A binder for this site on bacterial phosphoribosylglycinamide formyltransferase faces a chemically mixed surface. Leucines lie among charged and small polar residues on helices and their adjoining loops, so an antibody must cover nonpolar groups while compensating any polar group it strips of water.

The target sequence is: MSIRTDIKTILAENDMSITNLAKLMTEASGKYYSQSNISQKLMRGTLKFEEAKLIGTLLGYELKYIRTKSYLN

The starting antibody Fv is: VH: QVQLQQSGPRLVRPSQTLSLTCAISGDSISSRYVWWSWIRQSPSRGLEWLGRTYVYSEELNYYAVSVKSRITVNPDTSRNQFTLQLNSVTPEDTALYYCARTSMGRGYGTGFAYWGQGTLVTVSS VL: QSALTQPASVSGSPGQSITISCTGTSSNIGGGYGVSWYQQHPDKAPKVLLYDDSKRPSGVSSRFSGSKSGNTASLTISGLQAEDQADYHCSSADSDGRVVFGGGTKLTVL

Predicted structure:
């Protein structure tokens, strides 16, 4: 599963365009984002973890590391 | 129908804390993609945005530079309201205070479509 | 001193069109941040007319239109009516995640 596929999935679940996401991210962070910035980051796999976390927070999702049971042995 | 109802004192002495409340009806403070803001207005400064809260993360709360050392905006989800606290007030903080909500939260920024009725706060001895 | 510059006053006659300017910098209007416009009658809270440069909320007359070029946004009011006499404010987000307002424009309908 790629970050591109995962992000596009949650955008579709929320009827959120990349254009509107970029505006919302810009408002929330103060850092300028455009539709082309976000699209390129998704295509190239260069979206930062903090950017993915921000997208999640804005859309009602949480990013976590989940410990696997392999550590029990 | 969204309505914002303000309450709080109208007279505050210098050096005290100004506290105002904005109660929300016809909407939820937990509505997605919206910003809940405080804005004030005075004859000398016009409209001045003070700060905002996003209920899902305090890291996204931003405050105007002129007040950021003295201001807090807090949501109260249990009461469906949000508050302004402005510490160490001076007569220059005398203004008509409004709470406001964005019209839609999908990146529309400063489009405040819902405003409280306004509270005129006088700061004087 | 306001972060966005508006003329202090403008005037027009019933039926005319007028335009109110709102000029900022590359850190706000010129940086791609959306501009909003508000009408405020005496003793009333501001009422949003336009957001995201030119979008009109439901219930706002199509006589109000907006545009933006470079660092300057414009509100145009066509077919002026006596009820349009009010204060008009512009706002924008900025590169620090804050909101800035213009100084306001008093419109007189003569």
């Amino acid at each position: 599963m790629s970050i591109r596929t995962d992000i596009k999935t949650i955008l579709a679940e929320n009827d959120m365009s990349i254009t509107n996401l970029a505006k919302l991210m810009t408002e929330a962070s103060g850092k300028y984002y455009s539709q082309s910035n976000i699209s390129q980051k998704l295509m190239r796999g260069t979206l930062k973890f903090e950017e993915a976390k921000l997208i999640g927070t804005l859309l009602g999702y949480e990013l976590k590391y989940i410990r696997t049971k392999s550590y029990l042995n | 129908q969204v309505q914002l109802q303000q309450s709080g004192p109208r007279l505050v002495r210098p050096s005290q804390t100004l506290s105002l409340t904005c109660a929300i009806s016809g909407d939820s403070i937990s509505s997605r993609y919206v910003w809940w803001s405080w804005i004030r207005q005075s004859p000398s400064r016009g409209l001045e945005w003070l700060g905002r809260t996003y209920v899902y993360s305090e890291e996204l709360n931003y405050y105007a530079v002129s007040v950021k050392s003295r201001i807090t905006v807090n949501p109260d989800t249990s009461r469906n309201q949000f508050t302004l606290q402005l510490n160490s007030v001076t007569p220059e903080d005398t203004a008509l205070y409004y709470c406001a909500r964005t019209s839609m939260g999908r990146g529309y920024g400063t489009g405040f479509a819902y405003w409280g009725q306004g509270t005129l706060v006088t700061v004087s001895s | 001193q306001s972060a966005l510059t508006q003329p202090a006053s403008v005037s027009g006659s019933p039926g005319q069109s007028i335009t109110i300017s709102c000029t900022g910098t590359s850190s706000n209007i010129g940086g791609g941040y959306g501009v909003s416009w508000y009408q405020q009658h005496p003793d009333k809270a501001p009422k949003v007319l336009l957001y995201d440069d030119s979008k009109r909320p439901s219930g706002v007359s199509s006589r109000f239109s907006g545009s933006k070029s470079g660092n300057t946004a414009s509100l145009t009011i066509s077919g002026l009516q006596a009820e349009d006499q009010a204060d008009y404010h512009c706002s924008s987000a900025d590169s620090d995640g804050r909101v800035v307002f213009g100084g306001g424009t008093k419109l007189t309908v003569l």

All structures and outcomes here are computational predictions, and none has been tested at the bench. HC and LC mark the binder's heavy and light chains, numbered sequentially along each, and residues without either prefix belong to the target. Each mutant is built on the template, the best design so far. Initially that is the starting Fv, which has no reliable placement on the target.

HC G107S, in CDR-H3, leaves predicted affinity about the same. Serine adds a hydroxyl and restricts the backbone somewhat, but the mutant is no more convincingly docked than its parent, so there are no contacts to compare. The template keeps its glycine.

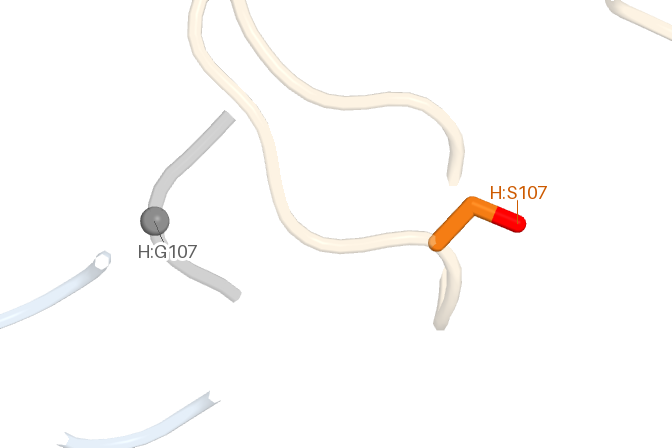
HC G107S with the old binder laid onto the new pose, the old side chain gray and the new one orange; target residues, blue in the close-ups, are too distant to be drawn here. Here and below, any dashes link polar atoms that lie close in one sampled model; the text counts only contacts that most of the models share.

With HC G107P, predicted affinity is again essentially unchanged. Proline constrains the backbone much more than serine does, yet the binding mode stays undefined. Flexibility at this position does not seem to be the limitation, and the template stands.

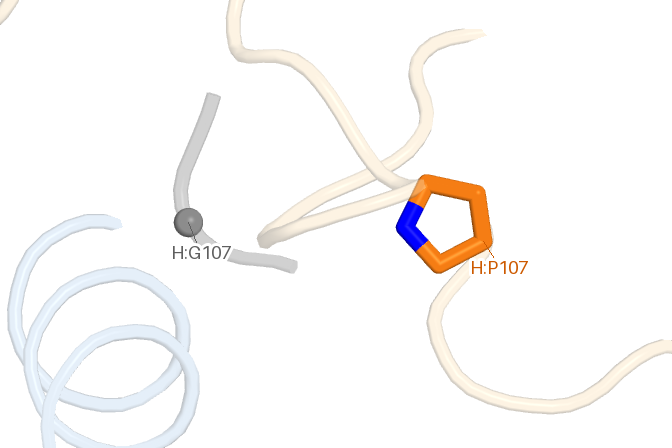
HC G107P with the old binder laid onto the new pose and no target residue near enough to draw.

HC Y54W, in CDR-H2, increases predicted affinity. A credible complex now appears, with the tryptophan lying against T57 and L58 near the end of a target helix. The broad indole plausibly suits the threonine methyl group and the leucine side chain better than a phenol does. This mutant becomes the template.

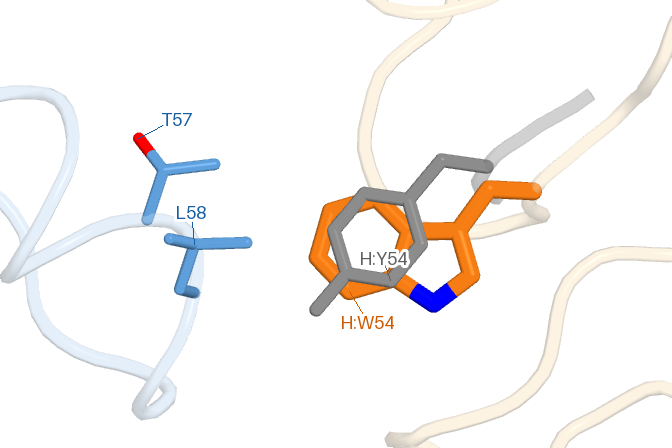
HC Y54W with target residues T57 and L58.

Combining HC Y33W in CDR-H1 with LC S95Y in CDR-L3 decreases predicted affinity. In the template, HC Y33 nestles against M16, L24 and L59, while LC S95 grazes G30 and K31. The mutant can no longer be placed with confidence. Both substitutions add bulk, so crowding is a reasonable guess, but either could be responsible and neither is kept.

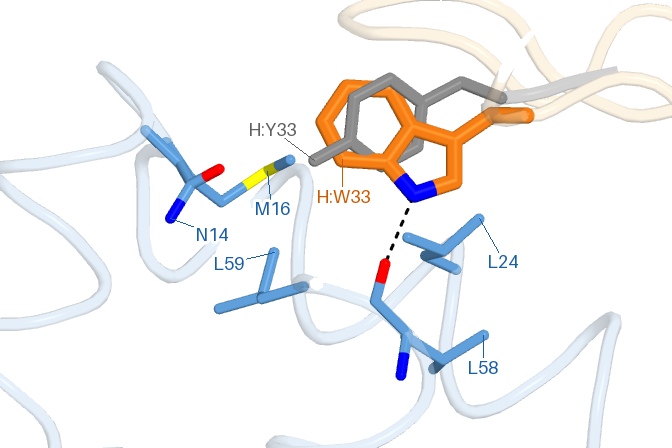
HC Y33W with target residues N14, M16, L24, L58 and L59.

Predicted affinity decreases sharply with HC R52L, in CDR-H2. The arginine hydrogen-bonds to the backbone of E27 and A28, and with leucine there the defined binding mode is lost. Carbonyls near a helix's C-terminal end often lack partners within the helix, which makes a long, positively charged donor a natural match. Leucine offers no such donor, which probably explains the loss. The arginine stays.

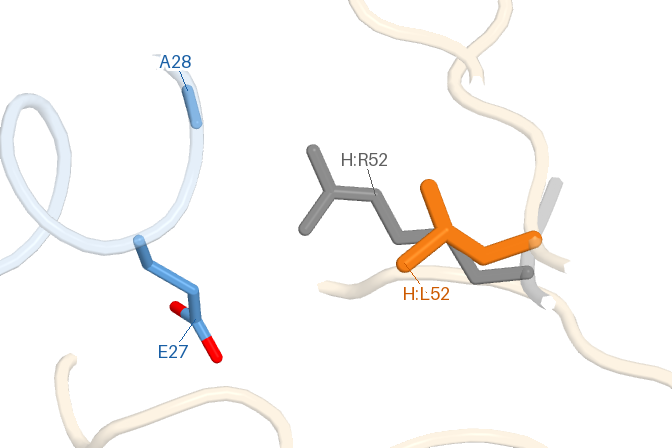
HC R52L with target residues E27 and A28.

LC G97R, in CDR-L3, also brings a large decrease in predicted affinity. The glycine only brushes G30, and the arginine mutant has no dependable pose. There may be no room for a long side chain beside the target loop, or CDR-L3 may need a backbone conformation that favors glycine. The substitution is dropped.

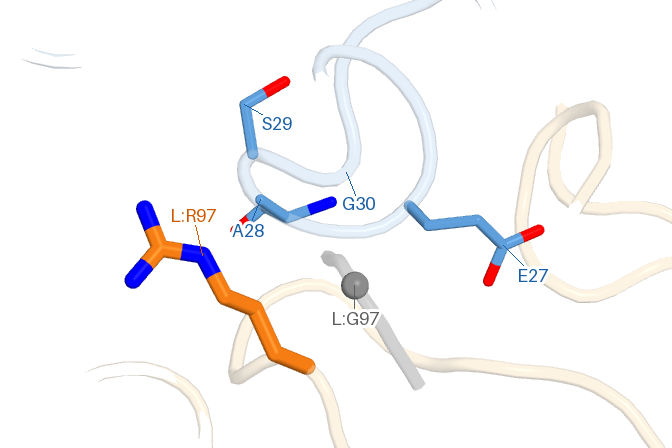
LC G97R with target residues E27, A28, S29 and G30.

HC W54F makes little difference to predicted affinity. Phenylalanine retains the packing against L58 but gives up T57. Meanwhile HC R32 trades its hydrogen bonds to the T57 and L58 backbone, and its packing with L59, for hydrogen bonds to N14 and the L59 backbone, and HC W35 settles against E27. Since phenylalanine does about as well as tryptophan, the original tyrosine's drawback may be its hydroxyl more than its size. The template retains tryptophan.

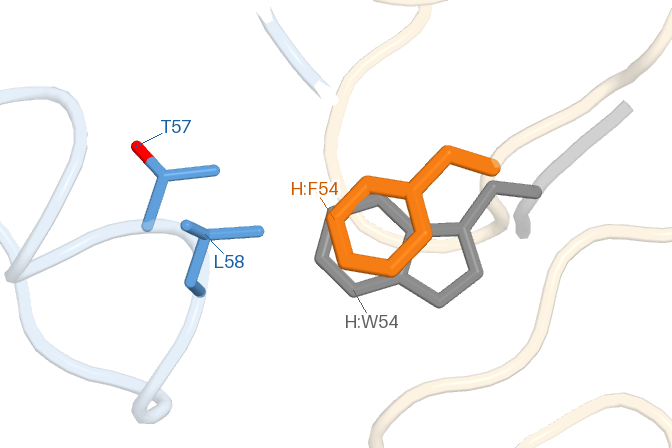
HC W54F with target residues T57 and L58.

Together, HC S57G in CDR-H2 and LC G32E in CDR-L1 decrease predicted affinity. The original residues make only glancing contact, with T57 and Y32 respectively, and the mutant's placement is uncertain. Glycine might loosen its loop, or glutamate might be costly to desolvate beside an aromatic ring, but the effects cannot be separated. Both are discarded.

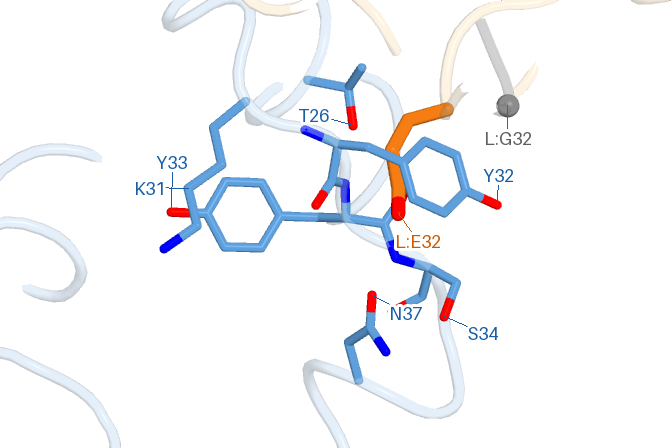
LC G32E, with the mutant laid onto the earlier design's pose, alongside target residues T26, K31, Y32, Y33, S34 and N37.

LC G32H increases predicted affinity. Where glycine hardly reaches target Y32, histidine packs against it, and this meeting of rings is a likely source of the gain. Elsewhere, HC Y33 gains a hydrogen bond to the L58 backbone and HC W35 packs against E27. In exchange, HC R32 leaves L59, and the hydrogen bonds from HC Y62 to the A28 backbone and from LC Y33 to the G30 backbone disappear. The histidine joins HC W54 in the template.

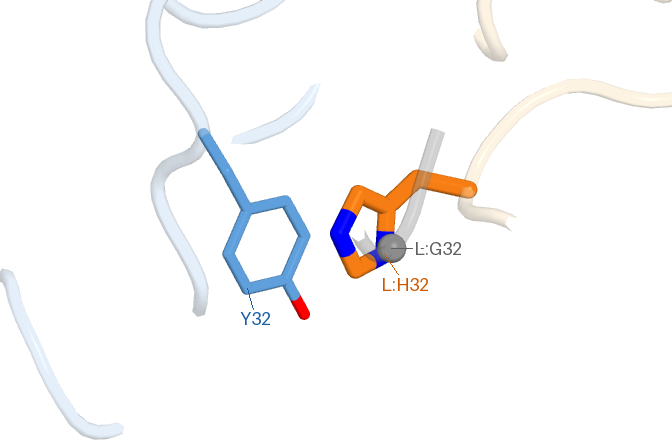
LC G32H with target residue Y32.

The mutant carrying HC L60H in CDR-H2 and HC G105L in CDR-H3 shows a steep decrease in predicted affinity. Histidine keeps the contacts of HC L60 with A28 and L54 and adds S29. HC G105 hydrogen-bonds through its backbone to E27, whereas its leucine replacement rests on L24 instead. HC R32 also loses its bond to the L58 backbone, and HC R52 its bond to the A28 backbone. New packing of HC W54 against A28 and L54 and a bond from HC Y62 to the S29 backbone apparently cannot compensate. Neither substitution can be singled out, and the template is unchanged.

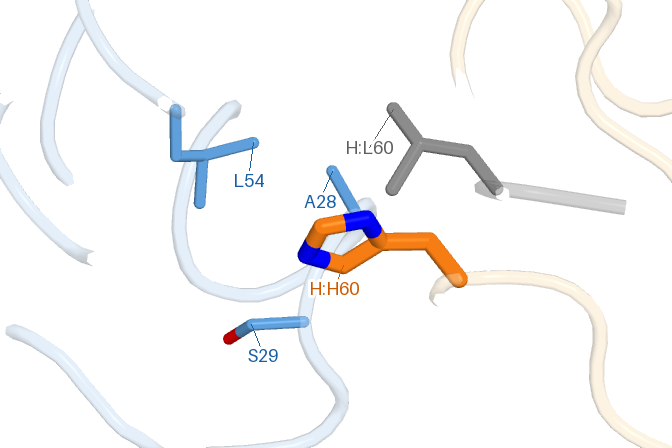
HC L60H with target residues A28, S29 and L54.

Predicted affinity increases when HC T110G in CDR-H3 is paired with LC A93G in CDR-L3. Neither position touches the target consistently before or after, so direct contacts do not explain it. Removing these side chains may let the loops settle differently: HC R32 returns to L59, and HC Y62 and LC Y33 regain their bonds to the A28 and G30 backbone, while HC Y33 loses its bond to L58. Both glycines enter the template, their separate contributions unknown.

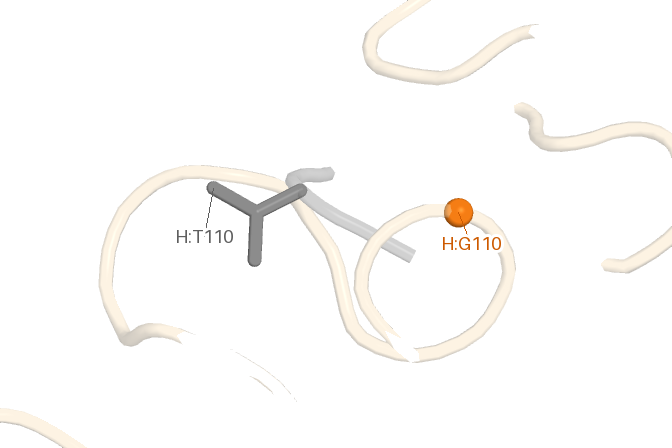
HC T110G with the old binder laid onto the new pose and no target residue within drawing range.

On its own, HC L60H decreases predicted affinity. Leucine lies against A28 and L54, while histidine contacts A28 and S29, with HC W54 picking up L54. Both mutants containing this histidine fare worse, whether or not it reaches L54, which suggests that a polar ring suits this nonpolar patch poorly. The leucine is retained.

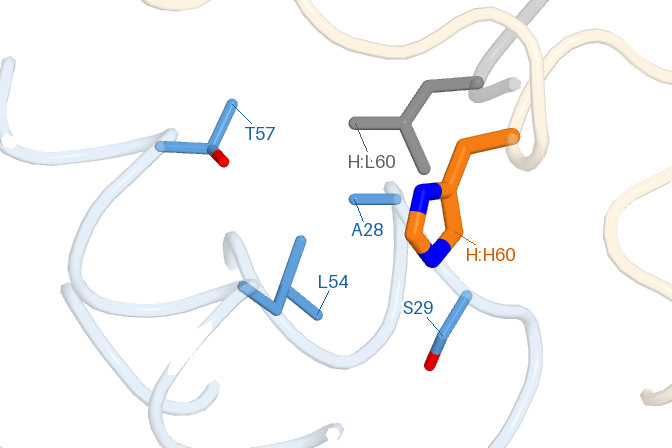
HC L60H with target residues A28, S29, L54 and T57.

LC H32I in CDR-L1 with LC D94Q in CDR-L3 greatly decreases predicted affinity. Isoleucine still meets target Y32, while glutamine loses the aspartate's faint contact with G30. Across the interface, HC Y33 leaves M16 to pack and hydrogen-bond with L58, HC R32 exchanges its L58 backbone bond for contact with G60, and HC L60 loses L54. A branched side chain may be a poor stand-in for the ring, or the aspartate may help shape its loop. Neither substitution is carried forward.

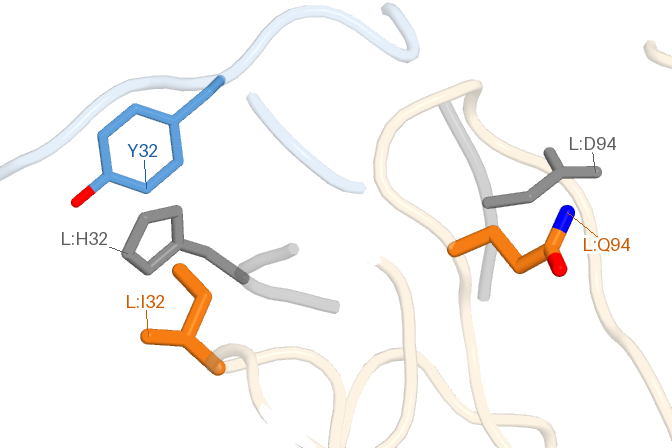
LC H32I and LC D94Q with target residue Y32.

HC R32S, in CDR-H1, causes a large decrease in predicted affinity. Arginine hydrogen-bonds to the backbone of T57 and L58 and leans on L59, whereas serine makes no lasting contact. HC Y108 also loses its packing against E27, although HC Y33 gains a bond to the L58 backbone. Serine is presumably too short to reach this helix end, so the arginine remains.

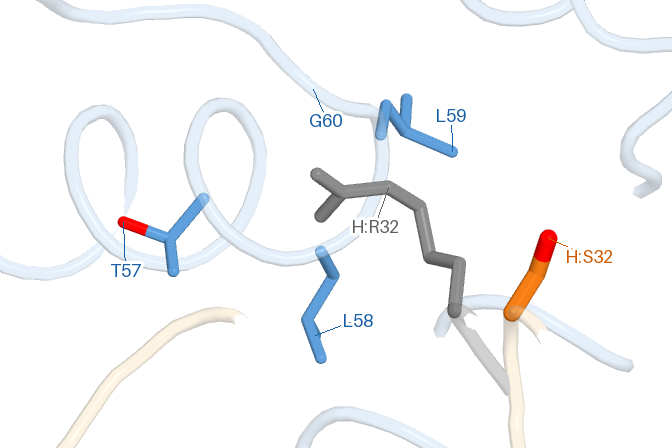
HC R32S with target residues T57, L58, L59 and G60.

With HC W35L in CDR-H1 and HC R106S in CDR-H3, predicted affinity increases. The tryptophan hydrogen-bonds to E27 and packs against A28, while leucine merely skims E27. The backbone bond from HC R106 to E27 also goes, and serine has no persistent contact. These local losses do not explain the gain, which may come from a shift toward L58. HC R32 and HC Y33 both now pack there, and the tyrosine takes over the arginine's bond to its backbone, as they release L59 and M16 respectively. The pair is adopted without either being individually credited.

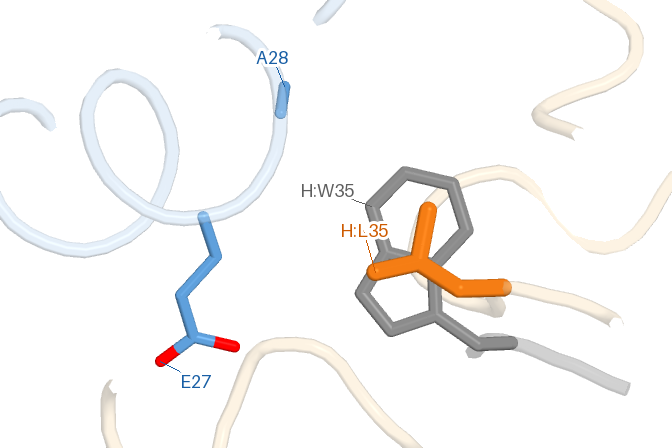
HC W35L with target residues E27 and A28.

This last mutant is the best overall, carrying HC W35L, HC Y54W, HC R106S, HC T110G, LC G32H and LC A93G. Its predicted affinity is far above that of the starting Fv, though confidence in the modelled interface is only moderate.

Its sequence is: VH: QVQLQQSGPRLVRPSQTLSLTCAISGDSISSRYVLWSWIRQSPSRGLEWLGRTWVYSEELNYYAVSVKSRITVNPDTSRNQFTLQLNSVTPEDTALYYCARTSMGSGYGGGFAYWGQGTLVTVSS VL: QSALTQPASVSGSPGQSITISCTGTSSNIGGHYGVSWYQQHPDKAPKVLLYDDSKRPSGVSSRFSGSKSGNTASLTISGLQAEDQADYHCSSGDSDGRVVFGGGTKLTVL

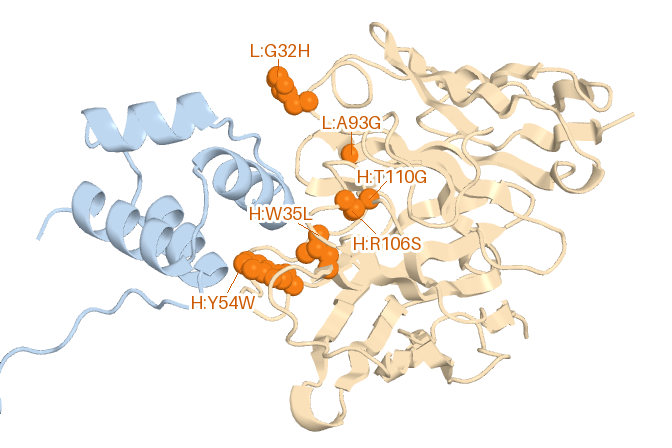
The whole final complex, with the target pale blue, the binder pale orange and side chains that differ from the start as orange spheres.

For this target, the predictions favor long hydrogen-bond donors directed at the backbone near helix ends: HC R52 at E27 and A28, and HC R32 at T57. Alongside them they favor a largely nonpolar aromatic at HC 54, where tryptophan finally covers A28, L54, T57 and L58, and where phenylalanine does comparably on an earlier template. Histidine is the preferred residue tried at LC 32, against target Y32. HC Y33 on L24 and L58, HC Y56 on T57, HC L60 and HC Y62 on S29, and HC M104 on E27 and A28 complete the interface. LC K55 sits near the like-charged K23, a possible liability that remains untested.

Smaller side chains are favored as pairs, at HC 110 with LC 93 and at HC 35 with HC 106. The predictions argue against shortening either backbone-binding arginine, placing histidine at HC 60 or putting arginine at LC 97, and, less certainly because the substitutions come paired with others, against added bulk at HC 33, HC 105 and LC 95.